# Shaping a minibinder against a Rhabditomorpha LYR protein

The target was a Complex 1 LYR protein domain-containing protein from Rhabditomorpha, possibly a single domain of it: MSSAITKSAWVQLYKQLQKEAEKIPQYNYRSFYHRRIRDHFVANRAVKDVEQQKKLFQEAQKELESLKRQVVFCSLYPHNKTIVEQKLGH

The starting design was an 89-residue minibinder: DDFDELIANFSKEDQEDFKKSEKELFAGVESEEERKIITREIMELVKIAKKLLKSQKSIASIKKELDKLAKKRKLSSEQLKIVFFLAQQ

Predicted structure:
Amino acid sequence: MSSAITKSAWVQLYKQLQKEAEKIPQYNYRSFYHRRIRDHFVANRAVKDVEQQKKLFQEAQKELESLKRQVVFCSLYPHNKTIVEQKLGH
Amino acid sequence: DDFDELIANFSKEDQEDFKKSEKELFAGVESEEERKIITREIMELVKIAKKLLKSQKSIASIKKELDKLAKKRKLSSEQLKIVFFLAQQ
């Protein structure tokens, strides 16, 4: 009955995930999430089955909520930038 | 190593990235025995953190609980970030 997940919906969720990941203070976790989000987006875009698309979209929405929790948790600890992070503008 | 089961569903690239972070966590730990003890303590706290996440506690409340346990077990805030990350997987 419902339509397939649109490309626009995928792009908007991808942008939300990457925007949230950018909030992580520690560059190694931030880089890990950026890569994971990209890899999942590329893989999920290739799926043509409508019911599988819906399942994967819901899983990505759960990933966004999990990522928001990680951002809050990590932000409750002090973080001093390393020399490497300072030189890279992070 | 002991984290392999917890990250088995990650891509190979994500597993490699996690293992780089794991190496940073054990920087300055020279004994393989110390590494094993710390890893076991992290895995135990992951189990506890998973239970706390299923409750309706706030993230700040969960942090307070984990901080108490980490202090008792002499775990760092960096190790707690790993605990919380793994507990959400």

The site comprised two mostly helical stretches of the target, one presenting Y29, F32, Y33, R35 and R36, the other S66, R69, Q70, F73 and Y77. Binder helix 2 lay against the first, helix 4 met the second, and helix 5 spanned both. All structures and outcomes here were computed predictions, not laboratory measurements.

Each variant was built on the working design, meaning the best so far. Below, residues belong to the binder unless marked as the target's.

## Helix 5 and its flanks

The first variant, D14→H with F85→I, was expected to hurt badly. D14 in helix 2 had rested against target F32 and R36, and F85 in helix 5 against target F32 and Y33. Losing a ring among aromatic neighbours may have been costly, but the variant could not be placed reliably enough to show new contacts.

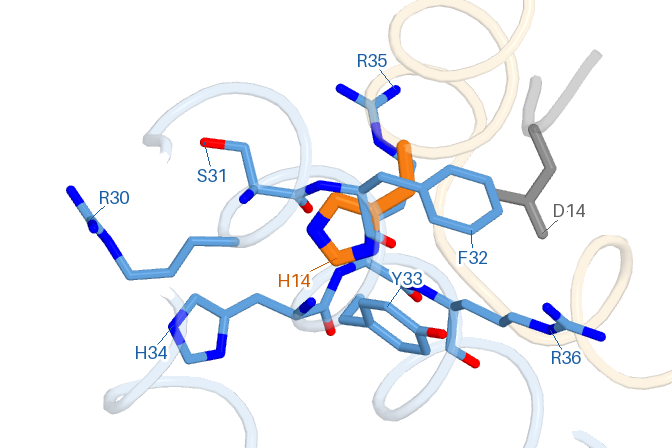
D14→H overlaid on the earlier pose near target F32, R35 and R36, with the old side chain gray, the new one orange and target residues blue. These views use one predicted model apiece and draw its polar contacts as dashes; the description keeps to bonds found in a majority of the models.

F85→W with Q88→D was expected to hurt. The tryptophan kept the aromatic packing and hydrogen-bonded to target Y33. Further along helix 5, Q88 had hydrogen-bonded to target S66, R69 and Q70; aspartate held target S66 and formed a salt bridge with target R69, but let go of target Q70. K81 also lost its contacts with target Q70 and C74, so the disturbed network may have outweighed the gains.

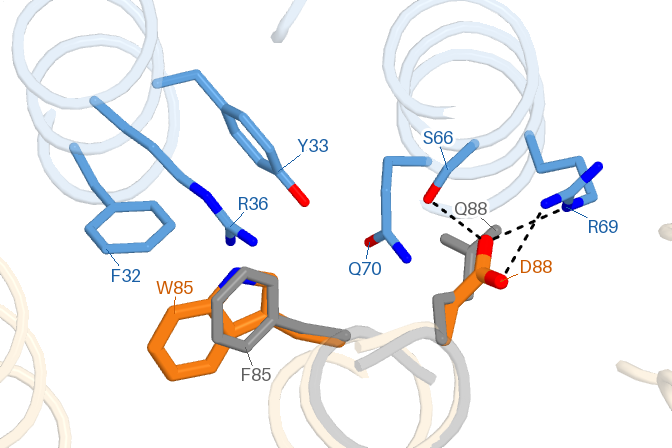
F85→W and Q88→D among target F32, Y33, S66, R69 and Q70.

A large penalty was expected from D14→P, D67→N and E78→K. D67 in helix 4 had hydrogen-bonded to target Y77, while E78 in helix 5 only grazed target Q26 and Y29. No dependable pose emerged. Proline, lacking a backbone amide hydrogen, could have distorted helix 2, though it was not tested alone.

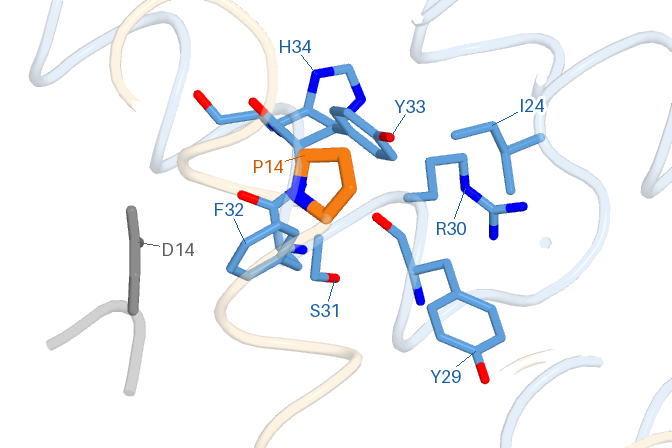
D14→P on the earlier pose, with target Y29, F32 and Y33.

Combining E13→S, E78→I and I82→F was expected to hurt severely. Serine removed a helix 2 negative charge near target D39, and phenylalanine enlarged a helix 5 side chain lying on target Y29. The new arrangement was uncertain, and the old contacts offered no clear explanation.

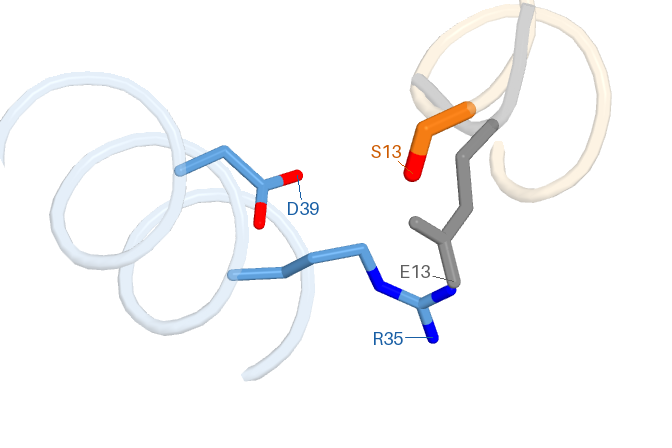
E13→S superimposed on the earlier pose beside target R35 and D39.

F10→R, L80→Y and F85→L were expected to do great harm. F10, in a loop, had shared target F32 with F85, while L80 in helix 5 sat against target F73 and Y77. With no trustworthy pose, both the loss of rings around target F32 and crowding by the tyrosine remained possible causes.

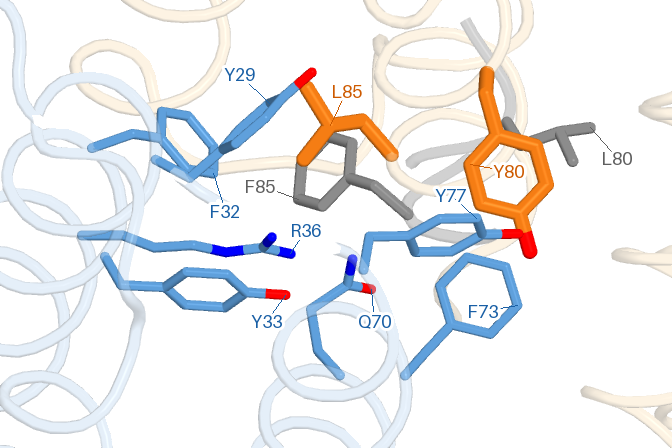
F85→L and L80→Y on the earlier pose, with target F32, Y33, F73 and Y77.

The variant carrying E78→M, F84→H and F85→N was expected to hurt heavily. F84 in helix 5 had lain across target R69, Q70 and F73, so it and F85 together engaged both stretches of the site. Making both smaller and more polar plausibly eroded the hydrophobic centre, although the new contacts were unresolved.

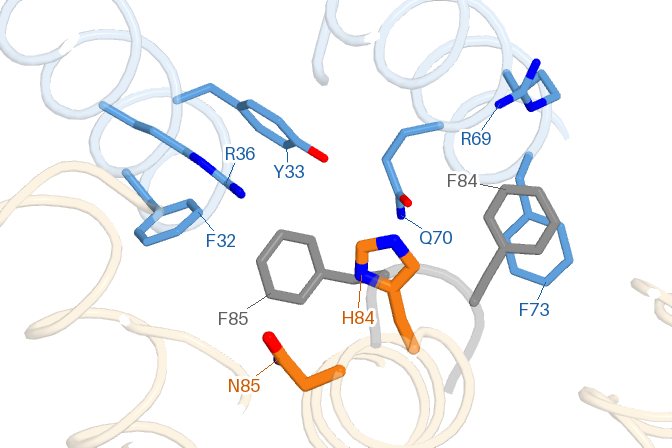
F84→H and F85→N overlaid on the earlier pose near target F32, Y33, Q70 and F73.

## Helix 4 and the surrounding contacts

F10→M, I59→V and F85→I together were expected to hurt greatly. I59 in helix 4 had nestled against target R69, V72 and F73, and the other mutations removed rings from beside target F32. No pose was convincing. This second setback involving isoleucine at 85 cast suspicion on it without isolating it.

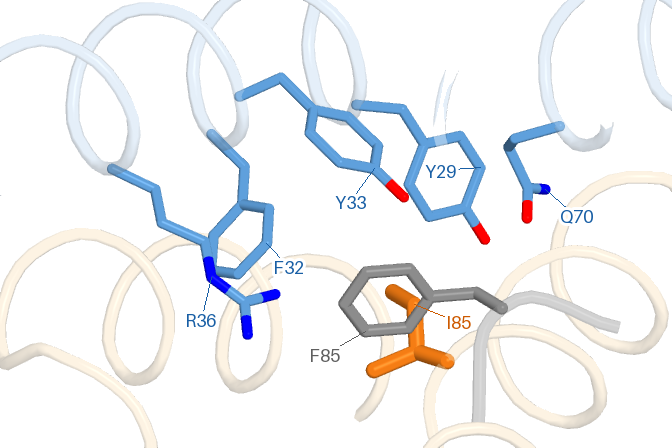
F85→I on the earlier pose, facing target Y29, F32 and Y33.

For L66→V, F84→H and Q89→D, the expected damage was large. L66 in helix 4 and F84 had both covered target F73, and the terminal Q89 had hydrogen-bonded to target R36. Aspartate could in principle pair with that arginine, but no reliable structure showed it. Thinner packing around target F73 was one plausible cause.

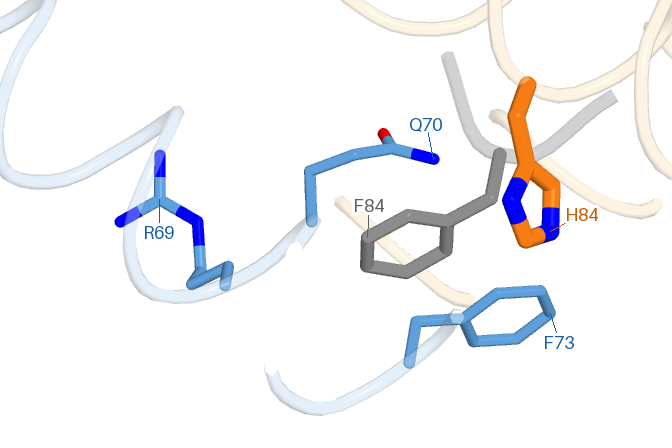
F84→H superimposed on the earlier pose against target R69, Q70 and F73.

E13→K with I59→V was expected to help, and this variant became the working design. Where glutamate had faced the like charge of target D39, lysine made a salt bridge. Valine retained the contacts with target R69, V72 and F73, and K81 gained packing against target F73. Turning repulsion into attraction seemed the likelier explanation, though the mutations were not separated.

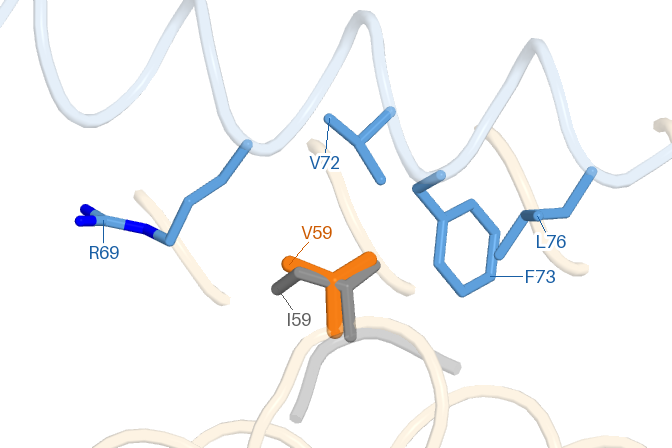
I59→V beside target R69, V72, F73 and L76.

On that background, D14→Q, V59→Y and I82→W were expected to hurt sharply. D14 had touched target R36, V59 the patch around target V72, and I82 target Y29. Two much larger side chains may have prevented close approach, but the placement was too uncertain to tell.

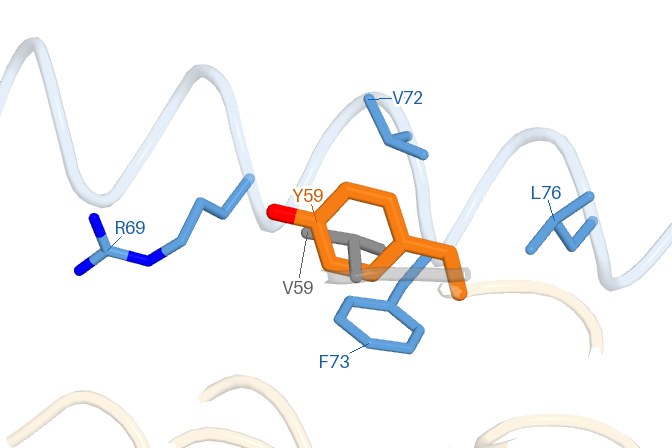
V59→Y with target R69, V72, F73 and L76.

Pairing D67→V with F85→Q was expected to hurt a great deal. Valine could not keep the side-chain hydrogen bond to target Y77, and glutamine put a polar amide where a ring had met target F32 and Y33. Either could have mattered, and no credible pose distinguished them.

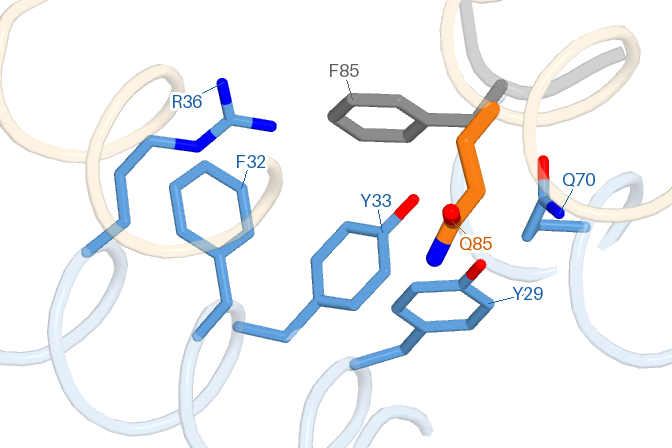
F85→Q overlaid on the earlier pose near target F32, Y33 and Q70.

## Around target N28, Y29 and Y77

S21→N, L80→M and I82→F were expected to help, and all three were carried into the working design. In helix 2, S21 had touched target Y29, whereas asparagine met target N28. Position 80 shifted from target F73 to target Y77. F82 stayed against target Y29 and added a backbone-mediated hydrogen bond to it.

Elsewhere, F10 and D14 gained contact with target F32, and K13 with target R35, while D17 left target F32 and E24 lost a hydrogen bond to target N28. The benefit may have come from this broader resettling. F82 had also appeared in an earlier, much poorer variant, so the mutations accompanying it apparently mattered.

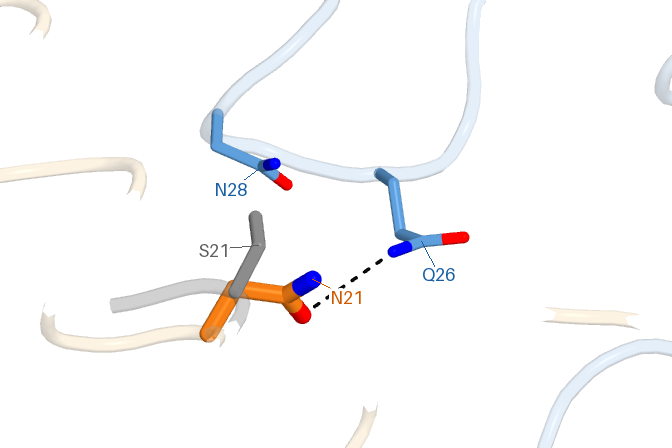
S21→N near target Q26 and N28, with the old binder laid onto the new pose.

L52→M with the reversal M80→L was expected to make little difference, so the working design stood. Position 52 in helix 3 had no persistent target contact either way, and leucine at 80 met target Y77 as methionine had. Salt bridges appeared from K13 to target D39 and from D14 to target R36, while packing by F10 was lost and that of D17 shifted. Methionine at 80 was therefore probably not essential to the preceding gain.

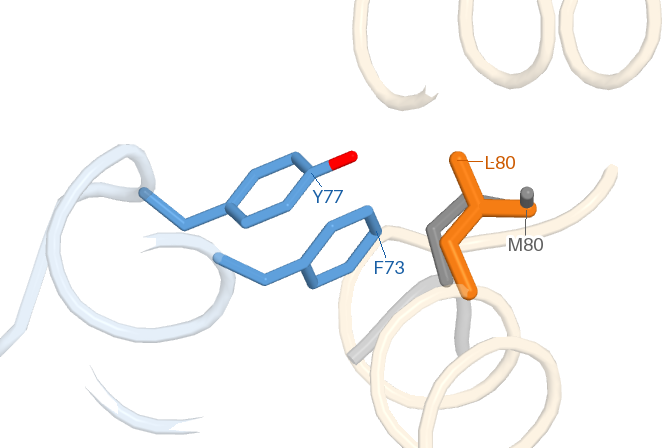
M80→L beside target F73 and Y77.

The combination of D14→N, E78→D and K81→I was expected to hurt. Asparagine stayed on target F32 but, being neutral, gave up the salt bridge with target R35. In helix 5, E78 and K81 had both hydrogen-bonded to target Q26. The shorter aspartate merely brushed target Y29, and isoleucine offered only packing against target Q26, Y29 and Y77, which apparently did not repay the lost polar interactions.

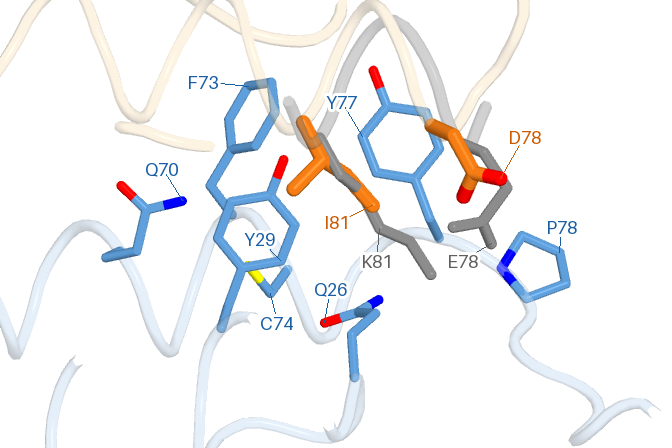
K81→I and E78→D among target Q26, Y29, C74 and Y77.

Severe harm was expected from E24→N, L53→R and E78→V. E24 in helix 2 had no lasting target contact, L53 lay just within reach of target R69, and E78 hydrogen-bonded to target Q26. Repulsion between arginines or loss of that bond might have been responsible, but the binder's position was undetermined.

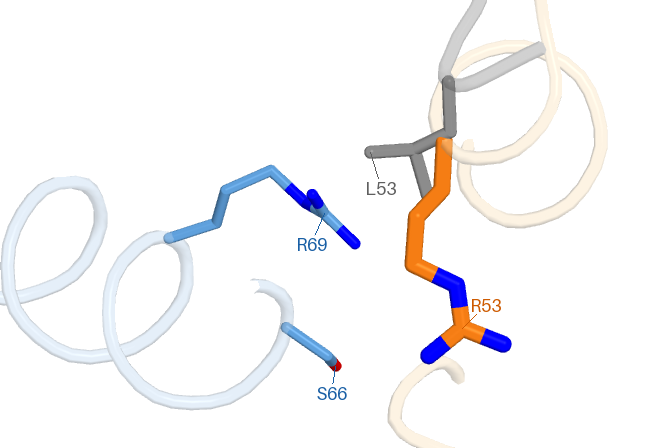
L53→R on the earlier pose near target S66 and R69.

F10→I, F18→S and D67→V were expected to hurt badly. F18 in helix 2 had spread across target N28, Y29 and F32, a surface serine could hardly cover. The variant also removed the F10 ring beside target F32 and the D67 carboxylate beside target Y77. Without a reliable pose or single mutations, these losses could not be ranked.

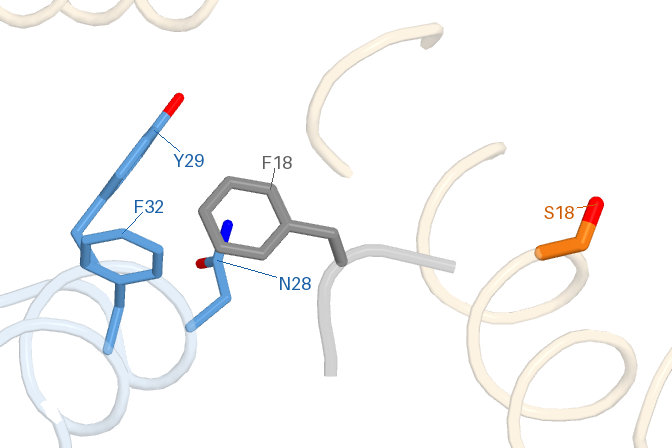
F18→S superimposed on the earlier pose against target N28, Y29 and F32.

## The interface as a whole

The best design carried E13→K, S21→N, I59→V, L80→M and I82→F. It was predicted to be far better than the start, with a confidently modelled interface.

Its sequence was: DDFDELIANFSKKDQEDFKKNEKELFAGVESEEERKIITREIMELVKIAKKLLKSQKSVASIKKELDKLAKKRKLSSEQMKFVFFLAQQ

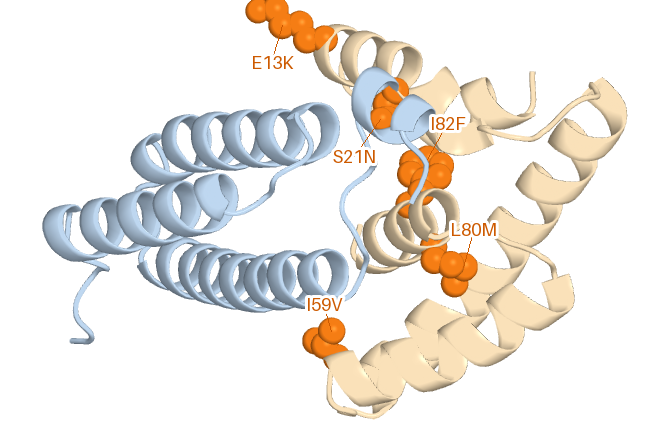
The whole final complex, with the target pale blue, the binder pale orange and side chains that differ from the start as orange spheres.

The predictions favored an aromatic centre: F84 against target R69, Q70 and F73, F85 against target Y29, F32 and Y33, and F10, F18 and F82 around target Y29 and F32. Beside it they favored aliphatic side chains, with valine at 59 and leucine at 66 on target F73, and methionine or leucine at 80 on target Y77.

Around that centre, the favored designs matched polar partners: Q88 with target S66, R69 and Q70, D67 with target Y77, E78 and K81 with target Q26, and D14 and D17 with target R35. They also carried lysine at 13, although its salt bridge to target D39 came and went.

The changes to avoid, inferred from combined mutations, were replacing the phenylalanines at 10, 18, 84 or 85, putting proline in helix 2, adding large rings at 59 and 82 together, and trading hydrogen-bonding side chains for hydrophobic ones. Predicted binding improved when the aromatic centre was kept and the charge and fit around it were adjusted.